Student: The target is a bacterial cupin type-2 domain-containing protein, possibly just one domain of it, and the binder is a nanobody.

Target sequence: MTKEEFSKIDKFGVCEPNEAFAKYFIGQSFLKPLTDTKKGEFPIFNVTFEPGCRNNWHVHHAMKGGGQVLICTAGNGWYQEWGKEAVSMEAGSIVVIPANVKHWHGAKKDSWFSHITFEPAGEGTSNEWLEPVSDEEYGKLGE

Starting nanobody: EVQLVESGGGVVQPGGSLRLSCVASRISSSGDLMAWYRQTPGNQRDWLATIDRRRIPGYADSVKGRFTVSRDNAKNTVYLQMNSLRPEDTALYYCRDVEYNYWGQGTLVTVSS

Backbone model:
């Protein structure tokens, strides 16, 4: 399936290559802002992953509140917290990721994956990007 | 919300150098992943460089070896050192807080003889 074909399935659309984040991903991803932060709007994004694409392990730190929300808009993906089994995501899946939890997410091997994301309000927030999810670790996951 | 203010743009001759600065005026996310872009009239913004909190940089091929991104975390400031400037580097230069998609207003760099 091509980017153009998948863009017709994902109602929020696929936008530009995620060049600024590329260092923290294996594979190709795309980022589309859904709100206008120049107008002071709360930042919300649609992030699209090519088949096999996933981000590194990472943590959304906060002293209070924070974390990350993922809402799958199209395709099939994985979400995994450190030390736990990976969880499948499909259109309509919602994952609420607590602050201070090491995790990753991305597309399944044979599927595109898109999700909306935003960070709930928090105090003392920062984001820490960690090691890649190796092909070996990723390959242990099913479909 | 983060406000980003770029400065250091100006007119320079080919082969010259400029150093751009980007100061973050609000402390809400600490600017963990910061980037520089440029834009010419009628075109999309082009990514140039990214720098993380650990000061590990990444560069677009078009500027590798000529541009250096750096940061001073204590001052909430990111820099772009531009060397060996060419007329095609003429553009409006923006900084971006990548994770939250906050952009500065831009600073103009003109490279002309």
């Amino acid at each position: 399936m091509t980017k153009e074909e998948f863009s017709k399935i994902d109602k929020f659309g696929v936008c530009e290559p995620n060049e600024a984040f590329a260092k923290y991903f294996i594979g190709q991803s795309f980022l589309k802002p859904l709100t206008d932060t120049k107008k002071g709007e709360f930042p919300i994004f649609n992030v699209t992953f090519e088949p096999g694409c996933r981000n590194n392990w990472h943590v959304h730190h906060a002293m209070k509140g924070g974390g990350q929300v993922l809402i799958c808009t199209a395709g099939n993906g994985w979400y995994q917290e450190w030390g736990k089994e990976a969880v499948s995501m499909e259109a309509g899946s919602i994952v609420v990721i607590p602050a201070n939890v090491k995790h990753w997410h991305g597309a399944k091997k044979d599927s595109w994956f898109s999700h909306i994301t935003f960070e709930p309000a928090g105090e003392g927030t920062s984001n820490e990007w960690l090691e890649p999810v190796s092909d070996e670790e990723y390959g242990k996951l099913g479909e | 919300e983060v406000q980003l203010v770029e400065s250091g743009g100006g007119v320079v001759q080919p082969g010259g150098s400029l150093r751009l600065s980007c100061v973050a005026s609000r402390i809400s996310s600490s600017g963990d992943l910061m980037a520089w872009y440029r834009q010419t009239p009628g075109n999309q913004r082009d990514w140039l460089a990214t720098i993380d909190r650990r000061r590990i940089p990444g560069y677009a091929d078009s500027v590798k070896g000529r541009f250096t991104v750096s940061r001073d975390n204590a001052k909430n400031t990111v820099y772009l050192q531009m060397n060996s400037l060419r007329p095609e580097d003429t553009a409006l230069y923006y900084c971006r807080d990548v994770e939250y998609n906050y952009w500065g207003q831009g600073t103009l760099v003109t490279v002309s003889s």

Where does the nanobody sit?

Tutor: It covers target loops carrying Ala20, Phe21, Lys23, Tyr24 and Glu119, strands carrying Pro33, Phe45, Ser126, Asn127 and Trp129, and the helical Thr37 and Lys38. All three CDRs and some framework residues make contact. Numbering runs sequentially along each chain, without an antibody scheme. Every structure and binding effect here is a prediction from computer models, not a measurement.

Student: What happens if the nanobody takes two edits, leucine 33 to isoleucine and valine 98 to alanine?

Tutor: The predicted effect is positive, and this variant becomes the working design. In CDR1, Leu33 lies against the target's Phe21 and Tyr24, and Ile33 adds Trp129. In CDR3, the smaller Ala98 keeps the target's Phe21 but gives up Ala20. Elsewhere, binder Gln44 gains a hydrogen bond to target Glu16, and binder Trp103 meets target Lys38. Isoleucine's shape may suit the aromatic cluster better, though the two edits can't be credited separately.

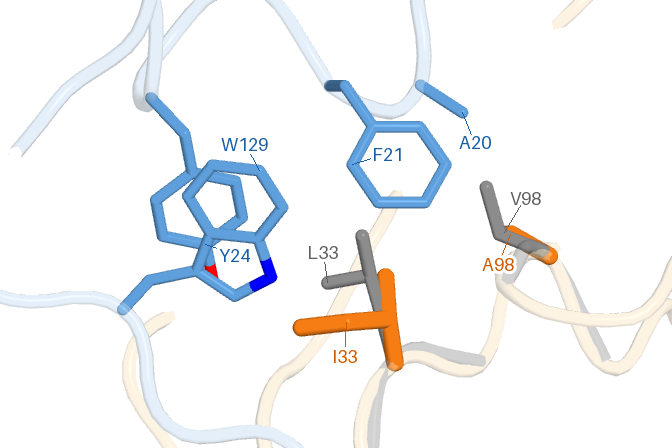
Leucine 33 to isoleucine and valine 98 to alanine near target Ala20, Phe21, Tyr24 and Trp129, with old side chains gray, new ones orange and target residues blue. Each close-up shows one of several predicted models, with close polar atoms joined by dashes; the text goes by what most predictions agree on, which may be fewer bonds.

Student: From there, what about aspartate 52 to leucine with tyrosine 102 to phenylalanine?

Tutor: That brings a large predicted loss, and the edits are dropped. Asp52 in CDR2 forms a salt bridge with the target's Lys23 and a hydrogen bond with its Tyr24, while Tyr102 in CDR3 rests on target Thr37. The variant has no reliable modelled position, so its contacts are unknown. Leucine can make neither polar interaction, a plausible cause, but Tyr102 loses its hydroxyl at the same time.

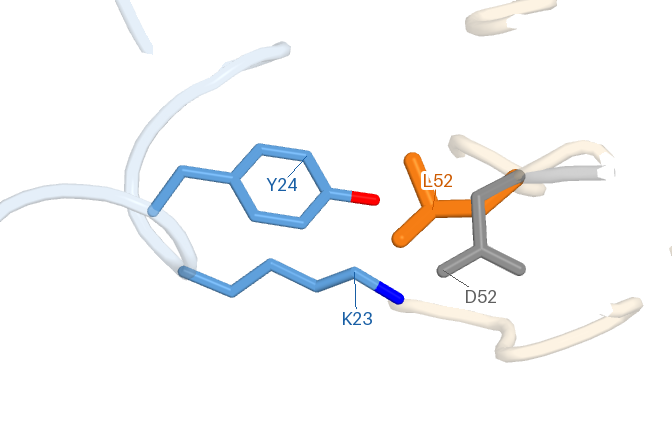
Aspartate 52 to leucine, laid onto the working design's pose beside target Lys23 and Tyr24.

Student: And aspartate 32 to asparagine with isoleucine 33 to lysine?

Tutor: This pair is predicted to impair binding severely, so the working design stands. Asp32 in CDR1 touches the target's Ser126 and hydrogen-bonds to the backbone of its Asn127, while Ile33 sits among the target's aromatic rings. Again the model can't place the variant with confidence. Putting a charged lysine among those rings could be costly, as could neutralizing position 32.

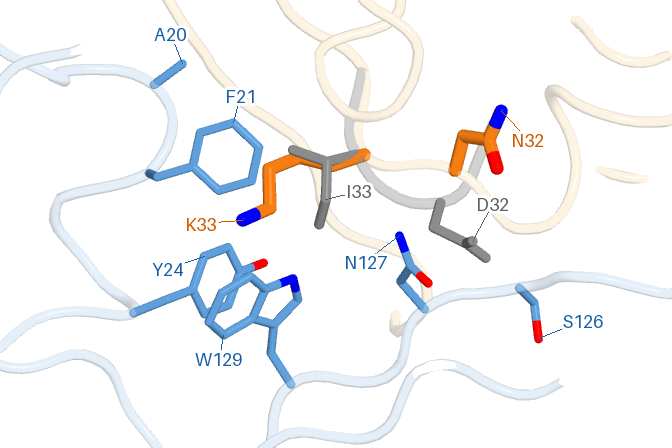
Aspartate 32 to asparagine and isoleucine 33 to lysine, laid onto the working design's pose near target Phe21, Tyr24, Ser126, Asn127 and Trp129.

Student: What does tyrosine 100 to arginine do?

Tutor: Predicted binding is essentially unchanged, and the tyrosine stays. Tyr100 in CDR3 lies against the target's Pro43 and Glu119 and hydrogen-bonds to the latter. Arg100 only grazes target Thr37, Pro43, Phe45 and Thr125, with no salt bridge to Glu119, and binder Trp103 loses target Lys38. The contacts don't explain why this costs so little.

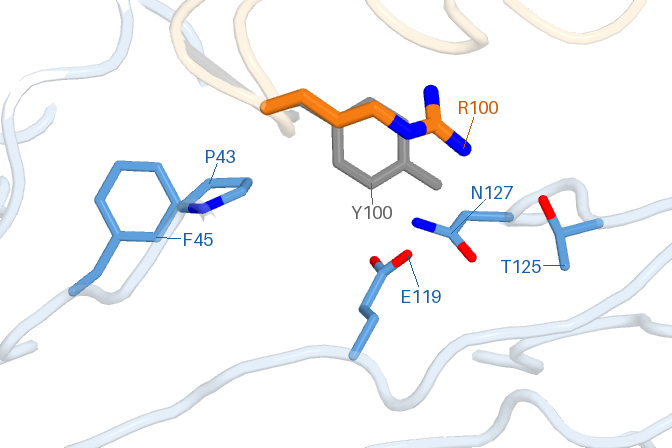
Tyrosine 100 to arginine among target Pro43, Phe45, Glu119, Thr125 and Asn127.

Student: Suppose CDR3 takes glutamate 99 to leucine and asparagine 101 to leucine.

Tutor: That variant underperforms in silico and is set aside. Glu99 packs against the target's Phe21 and Asn127 and hydrogen-bonds to Asn127 and Trp129. Leu99 offers only nonpolar contact with target Phe21 and Phe45. Asn101 lies on target Pro33 and Phe45, with a backbone hydrogen bond to Thr37, whereas Leu101 touches Leu31 and Pro33 without that bond.

The nanobody also shifts. Among other changes, its Arg96 gains a salt bridge to target Glu16, while its Asp52 loses the one to Lys23. The missing hydrogen bonds may have been holding the loop in place.

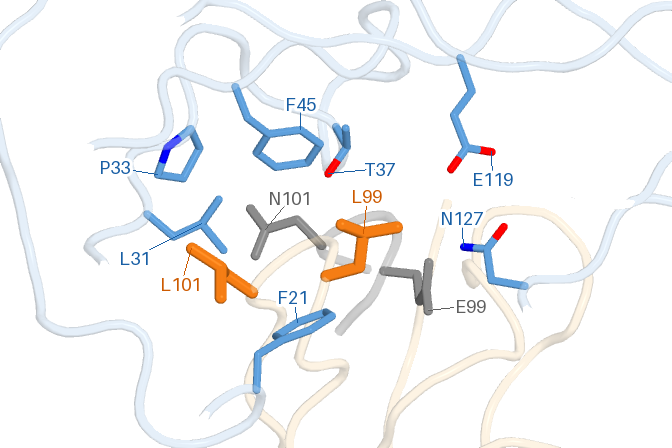
Glutamate 99 to leucine and asparagine 101 to leucine, with target Phe21, Leu31, Pro33, Thr37, Phe45, Glu119 and Asn127.

Student: How about serine 29 to tyrosine with glycine 58 to aspartate?

Tutor: Together they give a predicted gain, and both join the working design. Position 29 in CDR1 makes no consistent target contact before or after. In CDR2, Gly58 scarcely reaches the target's Lys23, while Asp58 packs against it, although Asp52 loses its salt bridge to that lysine. The added packing is a possible explanation, but an indirect effect of Tyr29 can't be excluded.

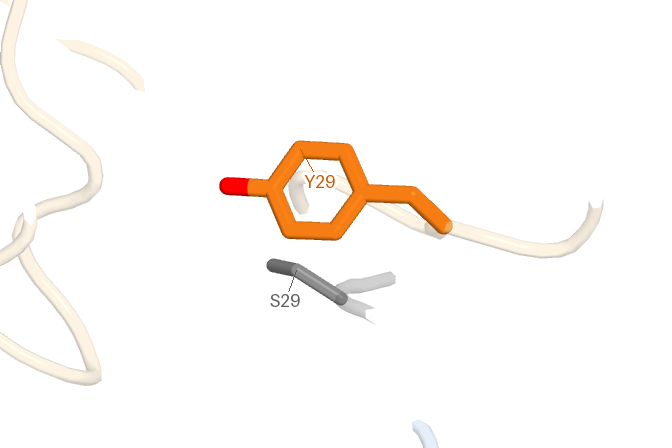
Serine 29 to tyrosine, with no target residue close enough to be drawn.

Student: And proline 57 to threonine?

Tutor: It outperforms the working design in silico and takes its place. Both proline and threonine merely brush the target's Lys23. The difference appears in the neighboring CDR2 residues: Ile56 now packs against target Lys23, and Asp52 against target Tyr24. Proline restricts the backbone, so replacing it may let the loop settle closer.

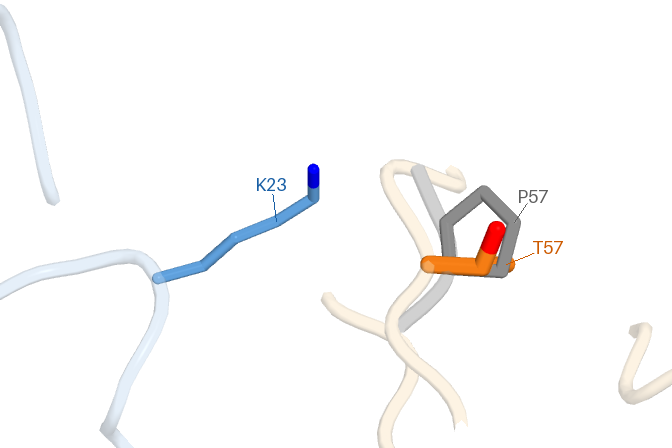
Proline 57 to threonine beside target Lys23.

Student: What comes of glutamate 99 to threonine?

Tutor: The predicted effect is negative, so Glu99 remains. The shorter Thr99 makes only glancing contact with the target's Phe21, Phe45, Glu119 and Asn127, and the hydrogen bonds to Asn127 and Trp129 disappear. Leucine lost those bonds too. This suggests that glutamate's reach and hydrogen bonding outweigh any repulsion from the target's nearby Glu119.

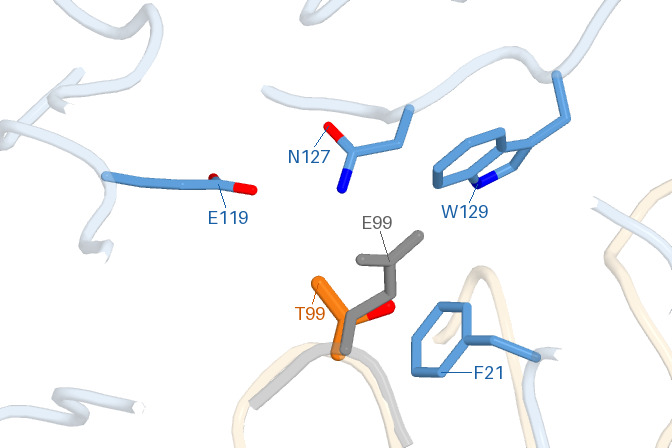
Glutamate 99 to threonine near target Phe21, Glu119, Asn127 and Trp129.

Student: What about aspartate 32 to serine?

Tutor: It is predicted to impair binding and isn't kept. Like Asp32, Ser32 touches the target's Asn127 and hydrogen-bonds to its backbone, but it no longer packs against Ser126. That hydrogen bond alone seems insufficient, and aspartate's size or charge may supply the rest.

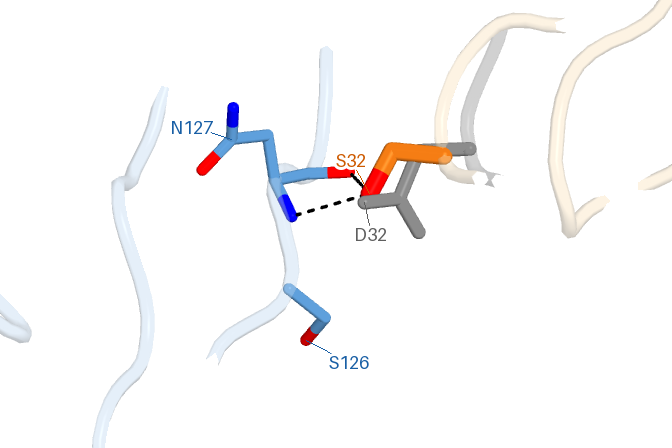
Aspartate 32 to serine beside target Ser126 and Asn127.

Student: And aspartate 32 to threonine?

Tutor: Here the predicted loss is large, and aspartate stays. Thr32 also keeps the packing and backbone bond with target Asn127 while losing Ser126, which the binder's Ser30 now touches instead. Threonine's branched shape might fit poorly, but the contacts don't show why it fares worse than serine.

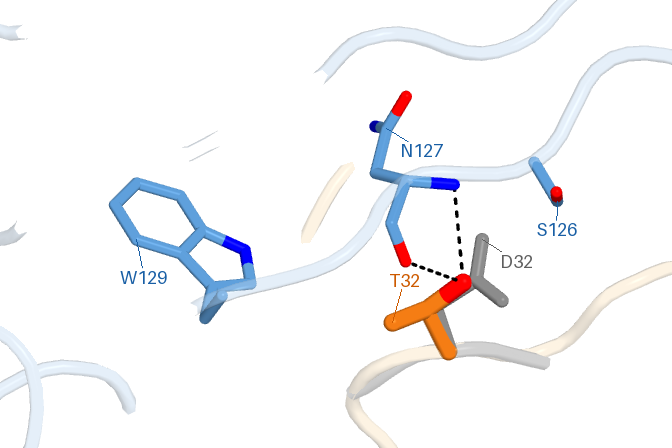
Aspartate 32 to threonine near target Ser126, Asn127 and Trp129.

Student: How does aspartate 32 to valine do alongside asparagine 101 to phenylalanine?

Tutor: It underperforms badly in silico, and neither edit is retained. Val32 still touches the target's Asn127 but loses both the hydrogen bond and Ser126. Phe101 preserves asparagine's contacts with target Pro33, Phe45 and Thr37 and adds Leu31. Binder Thr50 also stops packing against target Ala20. Given the serine and threonine results, I suspect position 32, which leaves the effect of Phe101 unsettled.

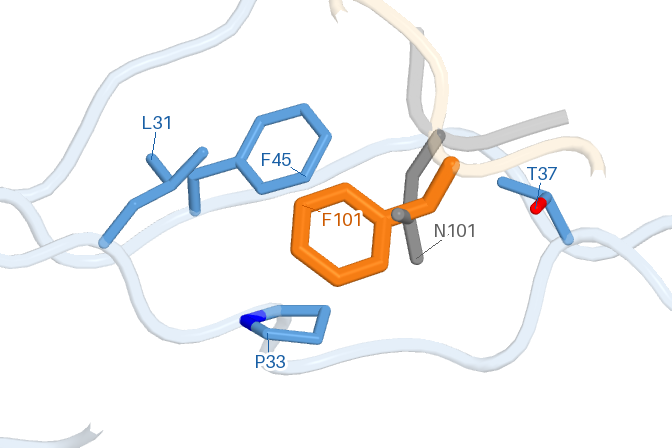
Asparagine 101 to phenylalanine among target Leu31, Pro33, Thr37 and Phe45.

Student: What if we take tyrosine 29 to phenylalanine and aspartate 32 to glycine?

Tutor: The predicted effect is strongly negative, leaving the working design as it is. Phe29, like Tyr29, has no lasting target contact. Gly32 has no side chain and gives up the steady contacts with target Ser126 and Asn127, and binder Thr50 again loses its packing on target Ala20. Removing the aspartate is the likelier cause, though the edits come as a pair.

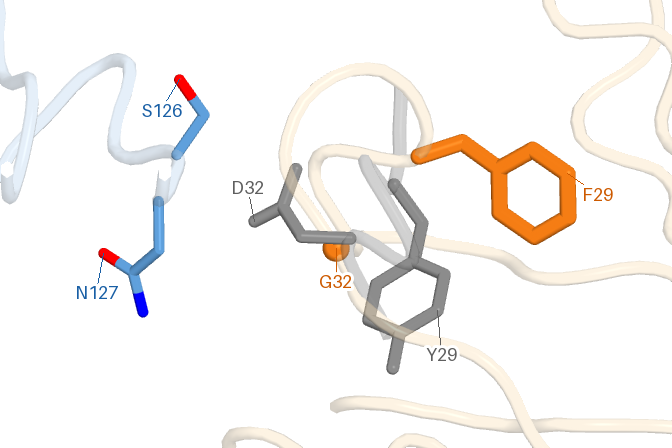
Tyrosine 29 to phenylalanine and aspartate 32 to glycine, with target Ser126 and Asn127.

Student: And isoleucine 33 to phenylalanine with isoleucine 56 to serine?

Tutor: These are predicted to impair binding greatly and are discarded. Phe33 keeps the target's Phe21, Tyr24 and Trp129 and adds Asn127, while Ser56 swaps packing on target Lys23 for a hydrogen bond to it. Meanwhile, binder Glu99 loses its contact with target Phe21 and its hydrogen bond to Trp129. The larger ring may crowd Glu99 out, although Ser56 could share the blame.

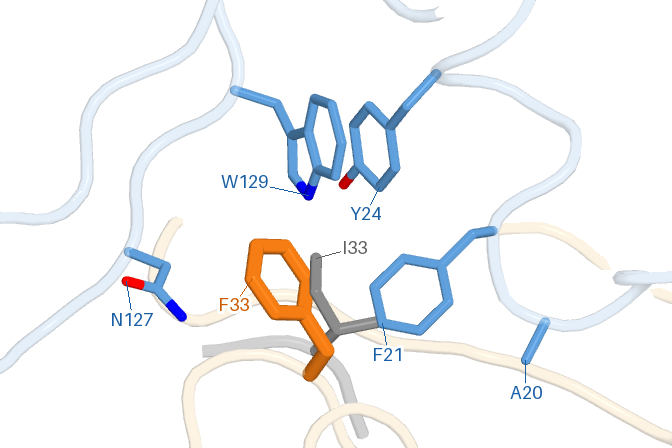
Isoleucine 33 to phenylalanine among target Ala20, Phe21, Tyr24, Asn127 and Trp129.

Student: What about isoleucine 33 to tyrosine with tyrosine 102 to tryptophan?

Tutor: Another large predicted loss follows, so neither carries forward. Ile33's packing against the target's aromatic cluster and Tyr102's against target Thr37 can't be compared with new contacts, because the model finds no dependable arrangement. Both replacements are bulkier. Crowding at position 33 would fit the phenylalanine result, but Trp102 may matter too.

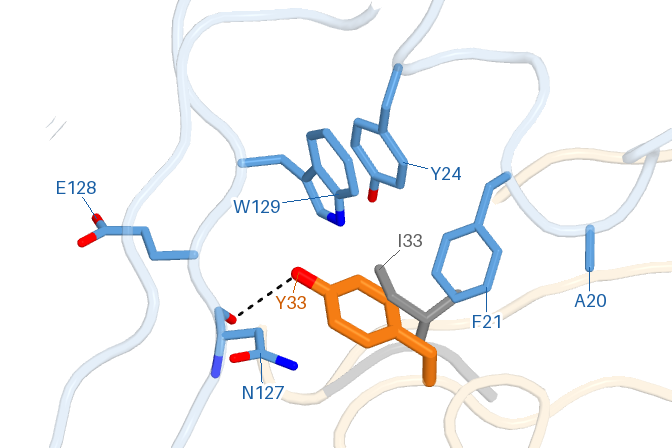
Isoleucine 33 to tyrosine near target Phe21, Tyr24, Asn127 and Trp129.

Student: And aspartate 58 to asparagine?

Tutor: The predicted effect is neutral, and Asp58 stays. Both side chains pack against the target's Lys23. They are similar in shape, so the negative charge appears to matter little here, even beside a lysine.

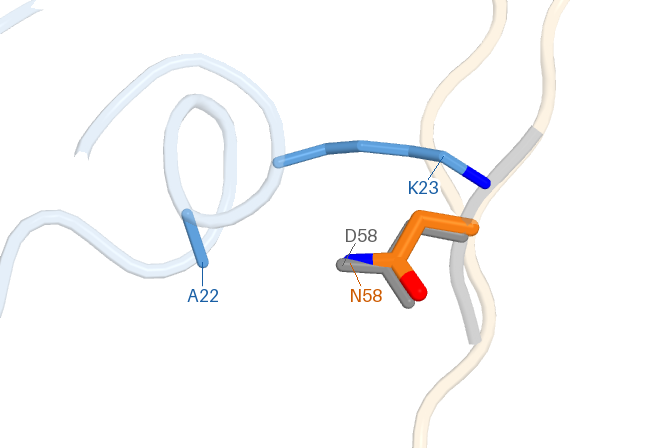
Aspartate 58 to asparagine beside target Ala22 and Lys23.

Student: Which design comes out best overall?

Tutor: The working design carrying leucine 33 to isoleucine, valine 98 to alanine, serine 29 to tyrosine, glycine 58 to aspartate and proline 57 to threonine. It outperforms the start in silico by a wide margin, and its interface is modelled with confidence.

Final nanobody: EVQLVESGGGVVQPGGSLRLSCVASRISYSGDIMAWYRQTPGNQRDWLATIDRRRITDYADSVKGRFTVSRDNAKNTVYLQMNSLRPEDTALYYCRDAEYNYWGQGTLVTVSS

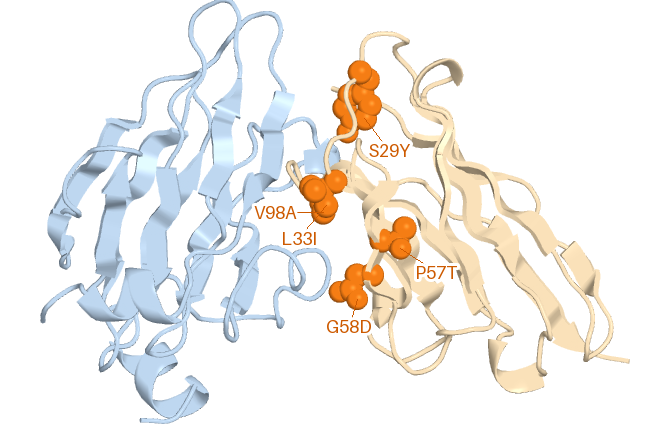
The whole final complex, with the target pale blue, the binder pale orange and side chains that differ from the start as orange spheres.

Student: So what does this target want from a binder?

Tutor: The predictions favor a medium-sized aliphatic residue such as Ile33 against the target's Phe21, Tyr24 and Trp129, with the small Ala98 also on Phe21. Beside that cluster, they favor Asp32 meeting target Ser126 and the Asn127 backbone, and Glu99 hydrogen-bonding to target Asn127 and Trp129. Single edits support those two acidic residues directly.

In CDR2, they favor threonine over proline at 57, with Asp52 bonding to target Tyr24, and Ile56 and either aspartate or asparagine at 58 packing against target Lys23. Binder Asn101 and Tyr102 cover the target's Pro33, Phe45 and Thr37, though neither is edited alone, and position 100 tolerates tyrosine or arginine.

The predictions argue against replacing Asp32 or Glu99. With less certainty, since those edits come in pairs, they also argue against lysine or an aromatic ring at 33 and leucine at 52.